Substitutions in a minibinder against a peroxiredoxin

The target was the peroxiredoxin of Terriglobus roseus.

Target sequence: MPIPAPAITTTDVARFPQIKSKDLNGHAVTLPQDLPGERSVVILGWQRDQQPSIESWAKAMAPSAGAAWLSVPVIDTSNHFLRMIISSSMRHGIPNHAWWPHIVALYTRKADFNRTVGVADEAKVQALVVDRAGNILERVVGDYTEAGADRLRAALR

Starting binder, 64 residues: MSDEPVKDEDEAIDVVKEVFPDPPDLTDEEEDEMHEVLRGILRKYGPTRSELREILRDALAEGR

Predicted starting complex, target first:
């Protein structure tokens, strides 16, 4: 058993990977470099029925974060035709267009993304604070709570 | 007739064919995925044919 440097696995150091995508207005976004703030709230979702939870996080955090928040659906669809339909359905399902610059869907393999970001359970949303280098400074797993929001606000500072 | 909600995936597929006259060839797996996508749209939003057509036309315009 090596002693001097434990063989810490990369699985113990979760990070936000570099991924190119678009916001709901179709503007190119490369995460994490193009995060709207040096530290940003990133709300991850994997299932359509998580949308109410995602919205509760967004509404709670937007006053503290200002522009520095994103909702990031993680979608395992490789077909470009289907991606266009999914994106359009999201636009029609989000009538408040002020939110569209904040919605950045990641069309990526969920298993690979989840491993890199340190997500074990897609059945729960995750609200993160992420910096532009991809460091995850805070993580709250599950639905909005006031205590969870306070942890995220502390990490935004 | 009036603008009725889309009844099922088969009707939704008909609307897809109306909007995309030259759709891409899909594998069997991708075809199944298309059904799941359309089912999600129908379940979540309950669109009329006109609303679904607009969703699909907006998708077409975005895709260029």
């Amino acid at each position: 058993m090596p002693i001097p440097a434990p063989a810490i696995t990369t699985t113990d150091v979760a990070r936000f990977p570099q991924i190119k995508s678009k916001d709901l207005n179709g503007h190119a976004v490369t995460l994490p470099q193009d995060l709207p703030g040096e530290r940003s709230v990133v709300i991850l979702g994997w299932q359509r029925d998580q949308q109410p939870s995602i919205e509760s996080w967004a509404k709670a955090m937007a006053p503290s974060a200002g522009a520095a928040w994103l909702s990031v659906p993680v979608i395992d669809t490789s077909n470009h035709f289907l991606r266009m339909i999914i994106s359009s359905s999201m636009r029609h399902g989000i009538p408040n267009h002020a939110w569209w610059p904040h919605i950045v869907a990641l069309y990526t393999r969920k298993a690979d993304f989840n491993r890199t970001v340190g997500v074990a359970d897609e059945a729960k949303v995750q609200a993160l604070v992420v910096d532009r280098a991809g460091n995850i400074l805070e993580r709250v797993v599950g639905d909005y709570t006031e205590a969870g929001a306070d942890r995220l606000r502390a990490a935004l500072r | 007739m009036s603008d009725e909600p889309v009844k099922d995936e088969d009707e939704a597929i008909d609307v897809v064919k109306e909007v995309f006259p030259d759709p891409p060839d899909l594998t069997d797996e991708e075809e199944d995925e298309m059904h799941e996508v359309l089912r999600g749209i129908l379940r979540k939003y309950g669109p009329t044919r006109s609303e679904l057509r607009e969703i699909l036309r907006d998708a077409l315009a975005e895709g260029r």

All structures and binding changes described here were predicted by a computational model, and none was measured.

1. With D58K installed in helix 3, the binder was predicted to be inferior to the starting design, which remained the reference. D58 had formed a hydrogen bond with the target's S88 and a salt bridge with R91, and had rested against H92. K58 held no steady contact. The substitution put a positive charge beside an arginine, a likely source of the loss, and a new contact between the binder's Y45 and H92 did not compensate.

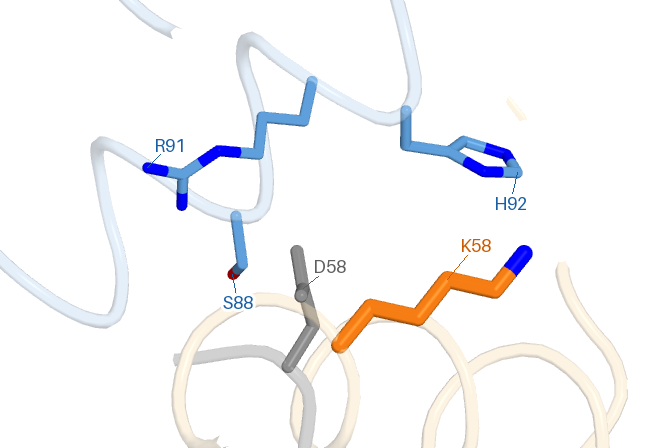
D58K near the target's S88, R91 and H92, with the old side chain in gray, the new one in orange and target residues in blue. Only one of the repeated predictions is pictured each time, with dashes for its possible hydrogen bonds; the text counts only contacts that most of the models share.

2. For the E62S variant, expected binding was on par with the reference's, and the substitution was not kept. The salt bridge from E62, in helix 3, to the target's R91 became a hydrogen bond from serine. Elsewhere the binder's F20 reached M84, while D58 lost touch with H92. A neutral polar partner for R91 seemed sufficient at this position.

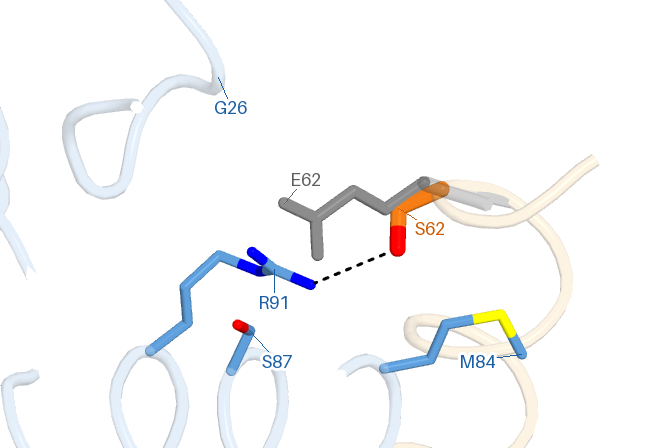
E62S with the target's G26, M84, S87 and R91.

3. In the variant carrying E54N and I55F, both in helix 3, the modelled interaction was greatly weakened, and the model could not place the binder reliably. In the reference, E54 only grazed the target's H92, whereas I55 lay against S88, S89 and H92 and hydrogen-bonded to S88 through its backbone. A rigid aromatic ring might not have fitted so close an approach, but the substitutions were not tested separately, and both were dropped.

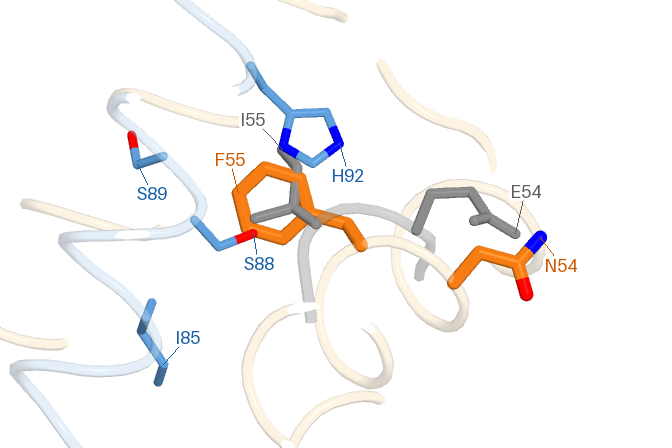
E54N and I55F with the target's I85, S88, S89 and H92.

4. With I41R installed in helix 2, the binder was predicted to be far inferior, and no dependable bound arrangement emerged. I41 had sat against the target's S89. Arginine is much longer than isoleucine and carries a charge that is costly to bury, so it may have been unable to occupy the same space. The reference kept I41.

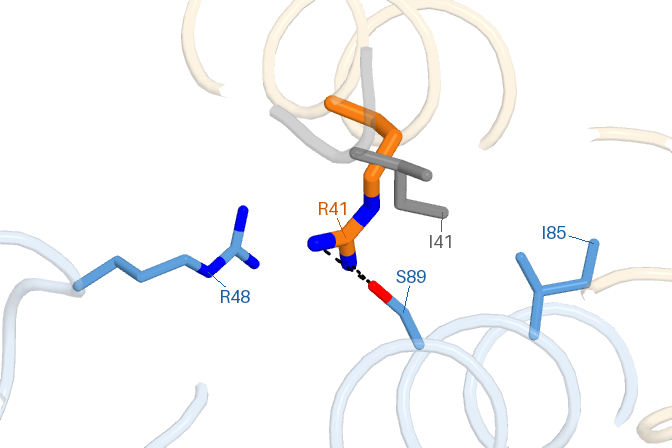
I41R with the target's R48, I85 and S89.

5. For the E33P variant, binding was expected to be weaker than the reference's. E33, in helix 2, had hydrogen-bonded to T77 in a target loop and lain against both T77 and L82. Proline only brushed L82, and the binder's E30 also lost its hydrogen bond and packing with N79. New nonpolar contacts, from M34 to the target's F81 and I85 and from V37 to L82, did not make up the difference. Proline cannot replace glutamate's side-chain hydrogen bonding and may also have distorted the helix.

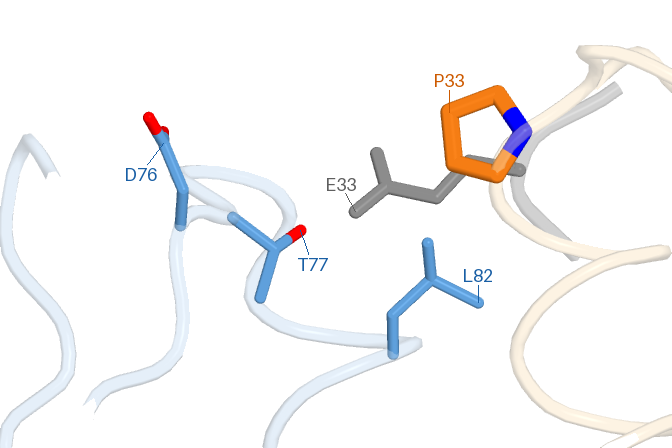
E33P with the target's D76, T77 and L82.

6. In the E62D variant, the predicted interaction was preserved. The shorter aspartate still formed the salt bridge with the target's R91. Together with E62S, this suggested that position 62 could meet the arginine with oxygen-bearing side chains of different lengths. With no clear gain, the reference retained E62.

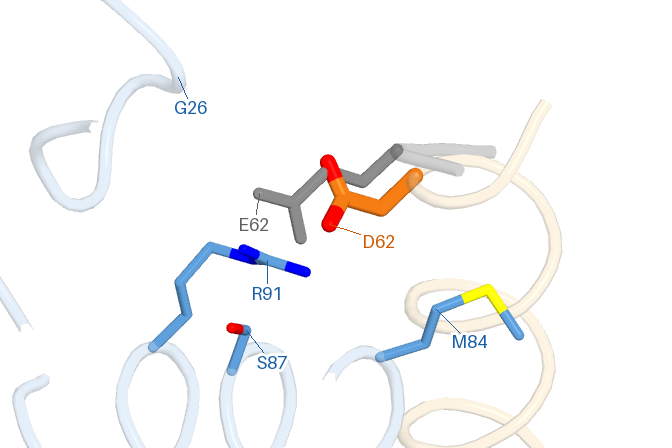
E62D with the target's G26, M84, S87 and R91.

7. With L26A installed, the binder was modelled as inferior. L26, in the loop before helix 2, had made only glancing contact with the target's N79, and alanine made no consistent contact at all. So small a change at the interface did not readily explain the result. The leucine may have helped to hold the binder's own loop in shape, and it stayed in the reference.

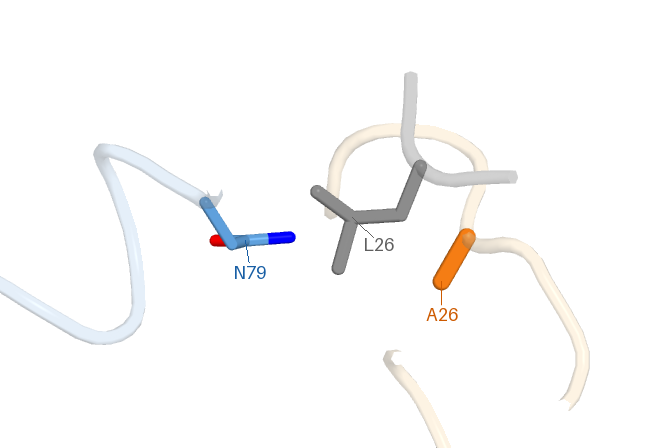
L26A with the target's N79.

8. For the variant combining L26I and E33D, computed binding was weaker than the reference's. I26 skimmed the target's N79 much as leucine had. D33 kept its negative charge but lost the hydrogen bond to T77 and only grazed L82, and the binder's Y45 came away from S89. Aspartate was plausibly too short to reach T77, which would agree with the loss of that bond in E33P. However, position 26 had also been sensitive, so neither substitution could be singled out.

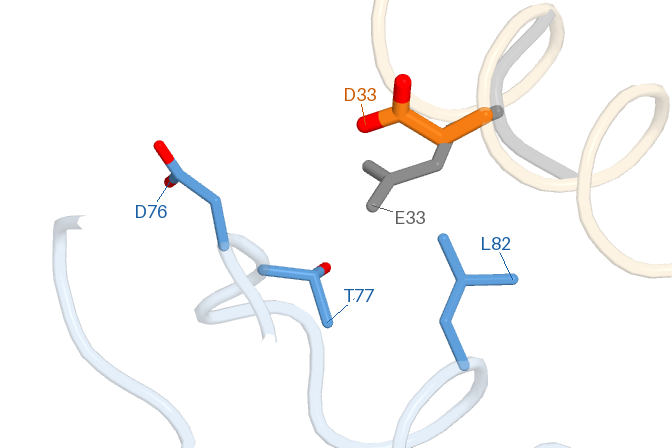
E33D with the target's D76, T77 and L82.

9. In the L26Y variant, the predicted interaction was weakened. Tyrosine exchanged the marginal contact with the target's N79 for packing against F81, and the binder's V37, K44 and E54 gained contacts with L82, R48 and H92, respectively. Meanwhile P24 lost F81 and E30 no longer lay against N79. The ring may have displaced its neighbours as it reached the target. A smaller residue, an isomer and a larger residue had now each appeared in a poorer candidate, consistent with a loop shaped around leucine.

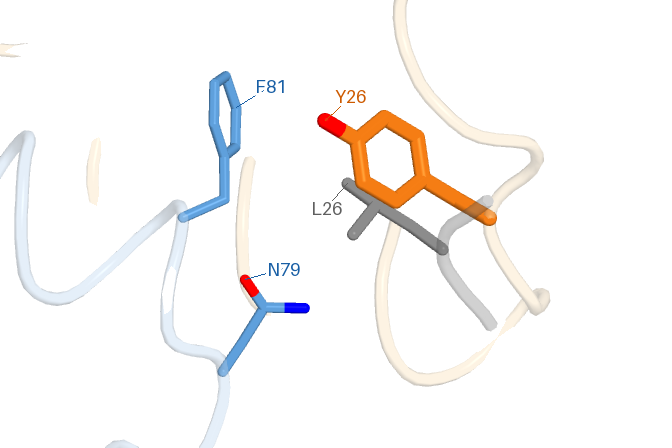
L26Y with the target's N79 and F81.

10. With D58R and A59S installed in helix 3, the binder was predicted to be far inferior, and its position on the target was left uncertain. In the reference, D58 engaged the target's S88, R91 and H92, and A59 nestled against M84 and I85. Arginine repeated the charge reversal of D58K next to R91, while serine brought a hydroxyl to a nonpolar patch. Either could have contributed, and the starting design remained the reference.

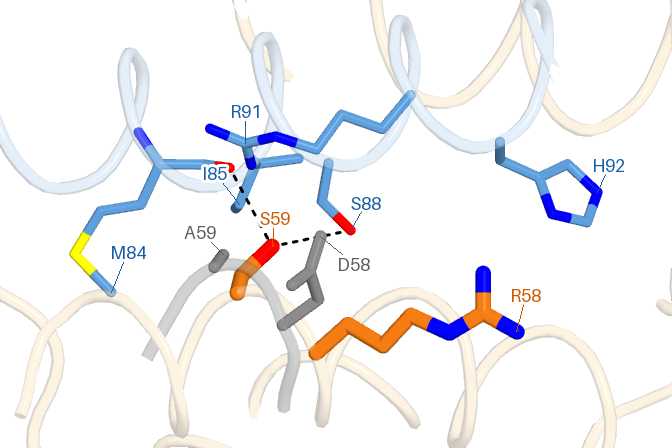
D58R and A59S with the target's M84, I85, S88, R91 and H92.

11. For the variant with E54A and L60K, both in helix 3, binding was expected to be stronger than the reference's. The contacts did not explain this. A54 gave up the faint contact of E54 with the target's H92, position 60 had no steady target contact before or after, and D58 lost its packing against H92. Alanine favors helices, and lysine would suit an exposed site better than leucine, so the benefit may have arisen within the binder. Neither substitution was isolated, and both were carried forward in the new reference.

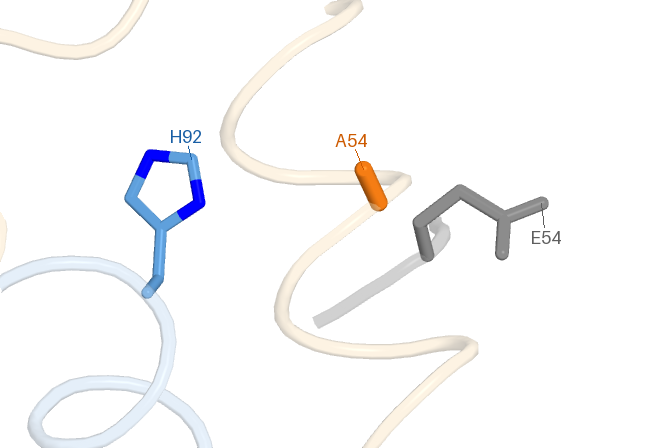
E54A with the target's H92.

12. In the V37I variant, the modelled interaction was strengthened. V37, in helix 2, had touched the target's I86, and isoleucine reached both I86 and L82. The binder's Y45 also gained contact with H92. The added carbon probably filled space between the target's aliphatic side chains while keeping valine's branched, nonpolar character. This candidate became the reference, carrying E54A, L60K and V37I.

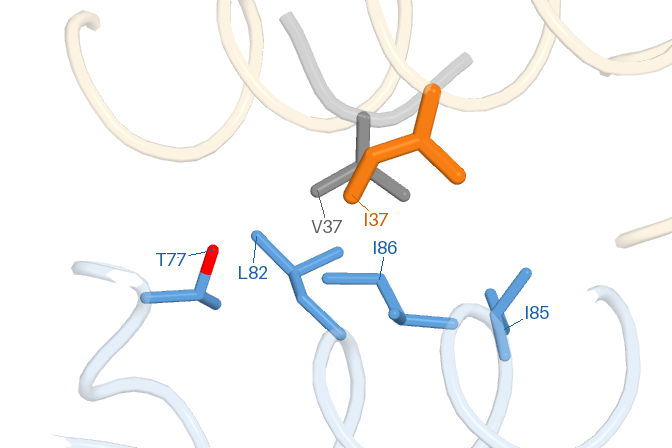
V37I with the target's T77, L82, I85 and I86.

13. With Y45L installed in helix 2, the binder was predicted to be superior. Y45 had hydrogen-bonded to the backbone of the target's S89 and rested against H92 and G93, whereas leucine made only light contact with S89 and G93. The gains lay in helix 3, where I55 came against S89 and D58 formed a hydrogen bond with H92. Removing the bulky ring may have let that helix settle better on the target, outweighing the lost bond. Y45L joined the reference.

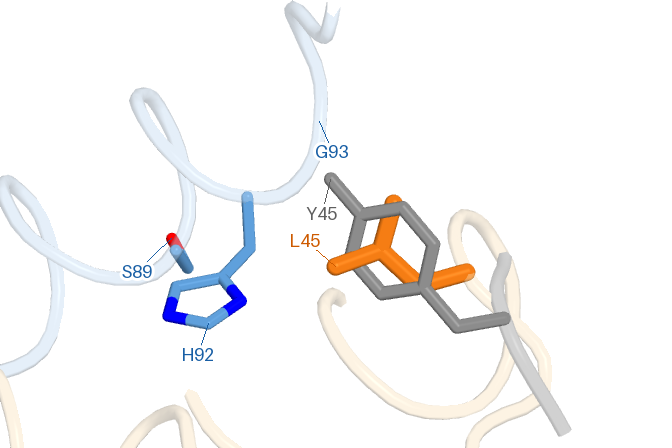
Y45L with the target's S89, H92 and G93.

14. For the L56W variant, expected binding was weaker than the reference's. Tryptophan lay against the target's I85, as L56 had, and the binder's M34 gained contact with F81. However, I55 lost S89, and the salt bridge from E62 to R91 was reduced to simple packing. The large indole seemed to have shifted helix 3 without finding a new partner of its own. The reference kept L56.

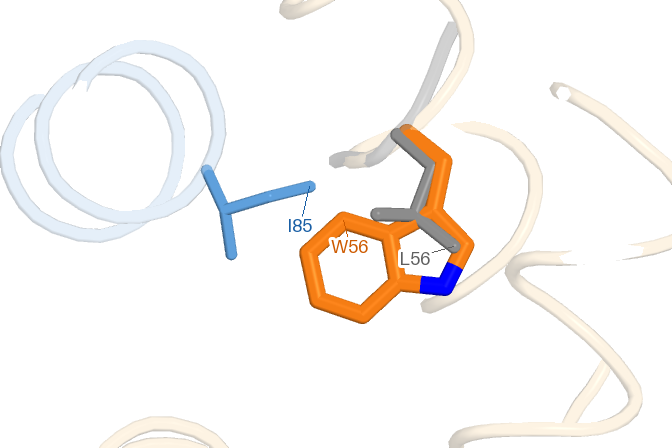
L56W with the target's I85.

15. In the M34L variant, the computed interaction was preserved. Leucine took over the contact that methionine had made from helix 2 to the target's L82, with no other changes evident. The site appeared to accept either medium-sized nonpolar side chain, and M34 was retained.

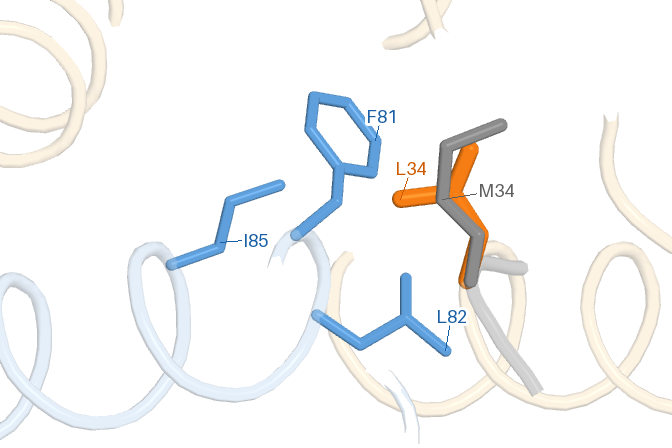
M34L with the target's F81, L82 and I85.

16. With I41T and A59R installed, the binder was predicted to be inferior. T41 stayed against the target's S89 and added a hydrogen bond to it, and R59 kept alanine's contact with M84. The binder's I37 reached I85, L45 reached H92 and D58 formed a salt bridge with R91, while I55 lost S89. These mostly added contacts did not explain the outcome. Burying a hydroxyl at 41, or placing a long cation at 59 near the target's R91, may have cost more than was gained. The two effects could not be separated, and neither substitution was kept.

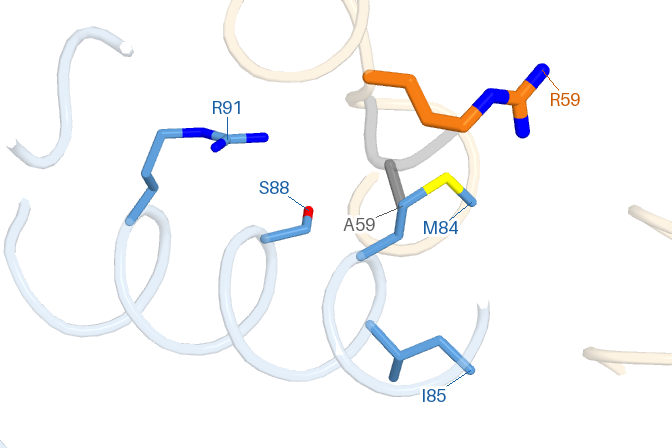
A59R with the target's M84, I85, S88 and R91.

The best design was candidate 13, which carried V37I, Y45L, E54A and L60K. It was predicted to bind far better than the starting design, and its interface was modelled with confidence.

Final sequence: MSDEPVKDEDEAIDVVKEVFPDPPDLTDEEEDEMHEILRGILRKLGPTRSELRAILRDAKAEGR

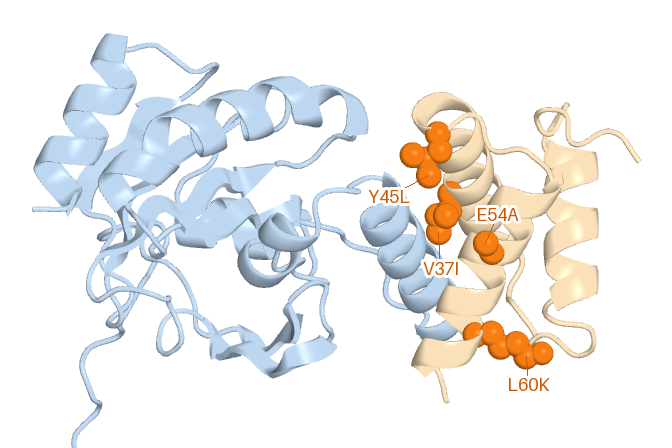
The whole final complex, with the target in pale blue, the binder in pale orange and the side chains that differ from the start as orange spheres.

Overall, the predictions favored nonpolar side chains of modest size along the target's helical stretch from F81 to S89. The binder's F20 and P24 covered F81, M34 and I37 met L82, I37 also reached I86, and L56 and A59 lay against I85 and M84, respectively. I41 sat against S89, and I55 against S88, S89 and H92. Isoleucine was preferred to valine at 37, leucine to tyrosine at 45 and leucine to tryptophan at 56, while methionine and leucine served equally at 34.

Polar contacts flanked this patch. At one end, E30 and E33 hydrogen-bonded to the target's N79 and T77, and position 33 appeared to need glutamate's reach. At the other, the predictions favored aspartate at 58, which bonded to H92 in the final design, and glutamate, aspartate or serine at 62 to meet R91. They also favored keeping L26 and adopting A54 with K60, although these residues had little or no target contact.

The predictions argued against a positive charge at 58, arginine at 41, proline at 33 and large rings at 26, 45 and 56. Phenylalanine at 55, threonine at 41 and serine or arginine at 59 were suspect, but were seen only in paired substitutions. A new contact or hydrogen bond did not by itself improve predicted binding, and bulky side chains that made contacts of their own tended to cost their neighbours others.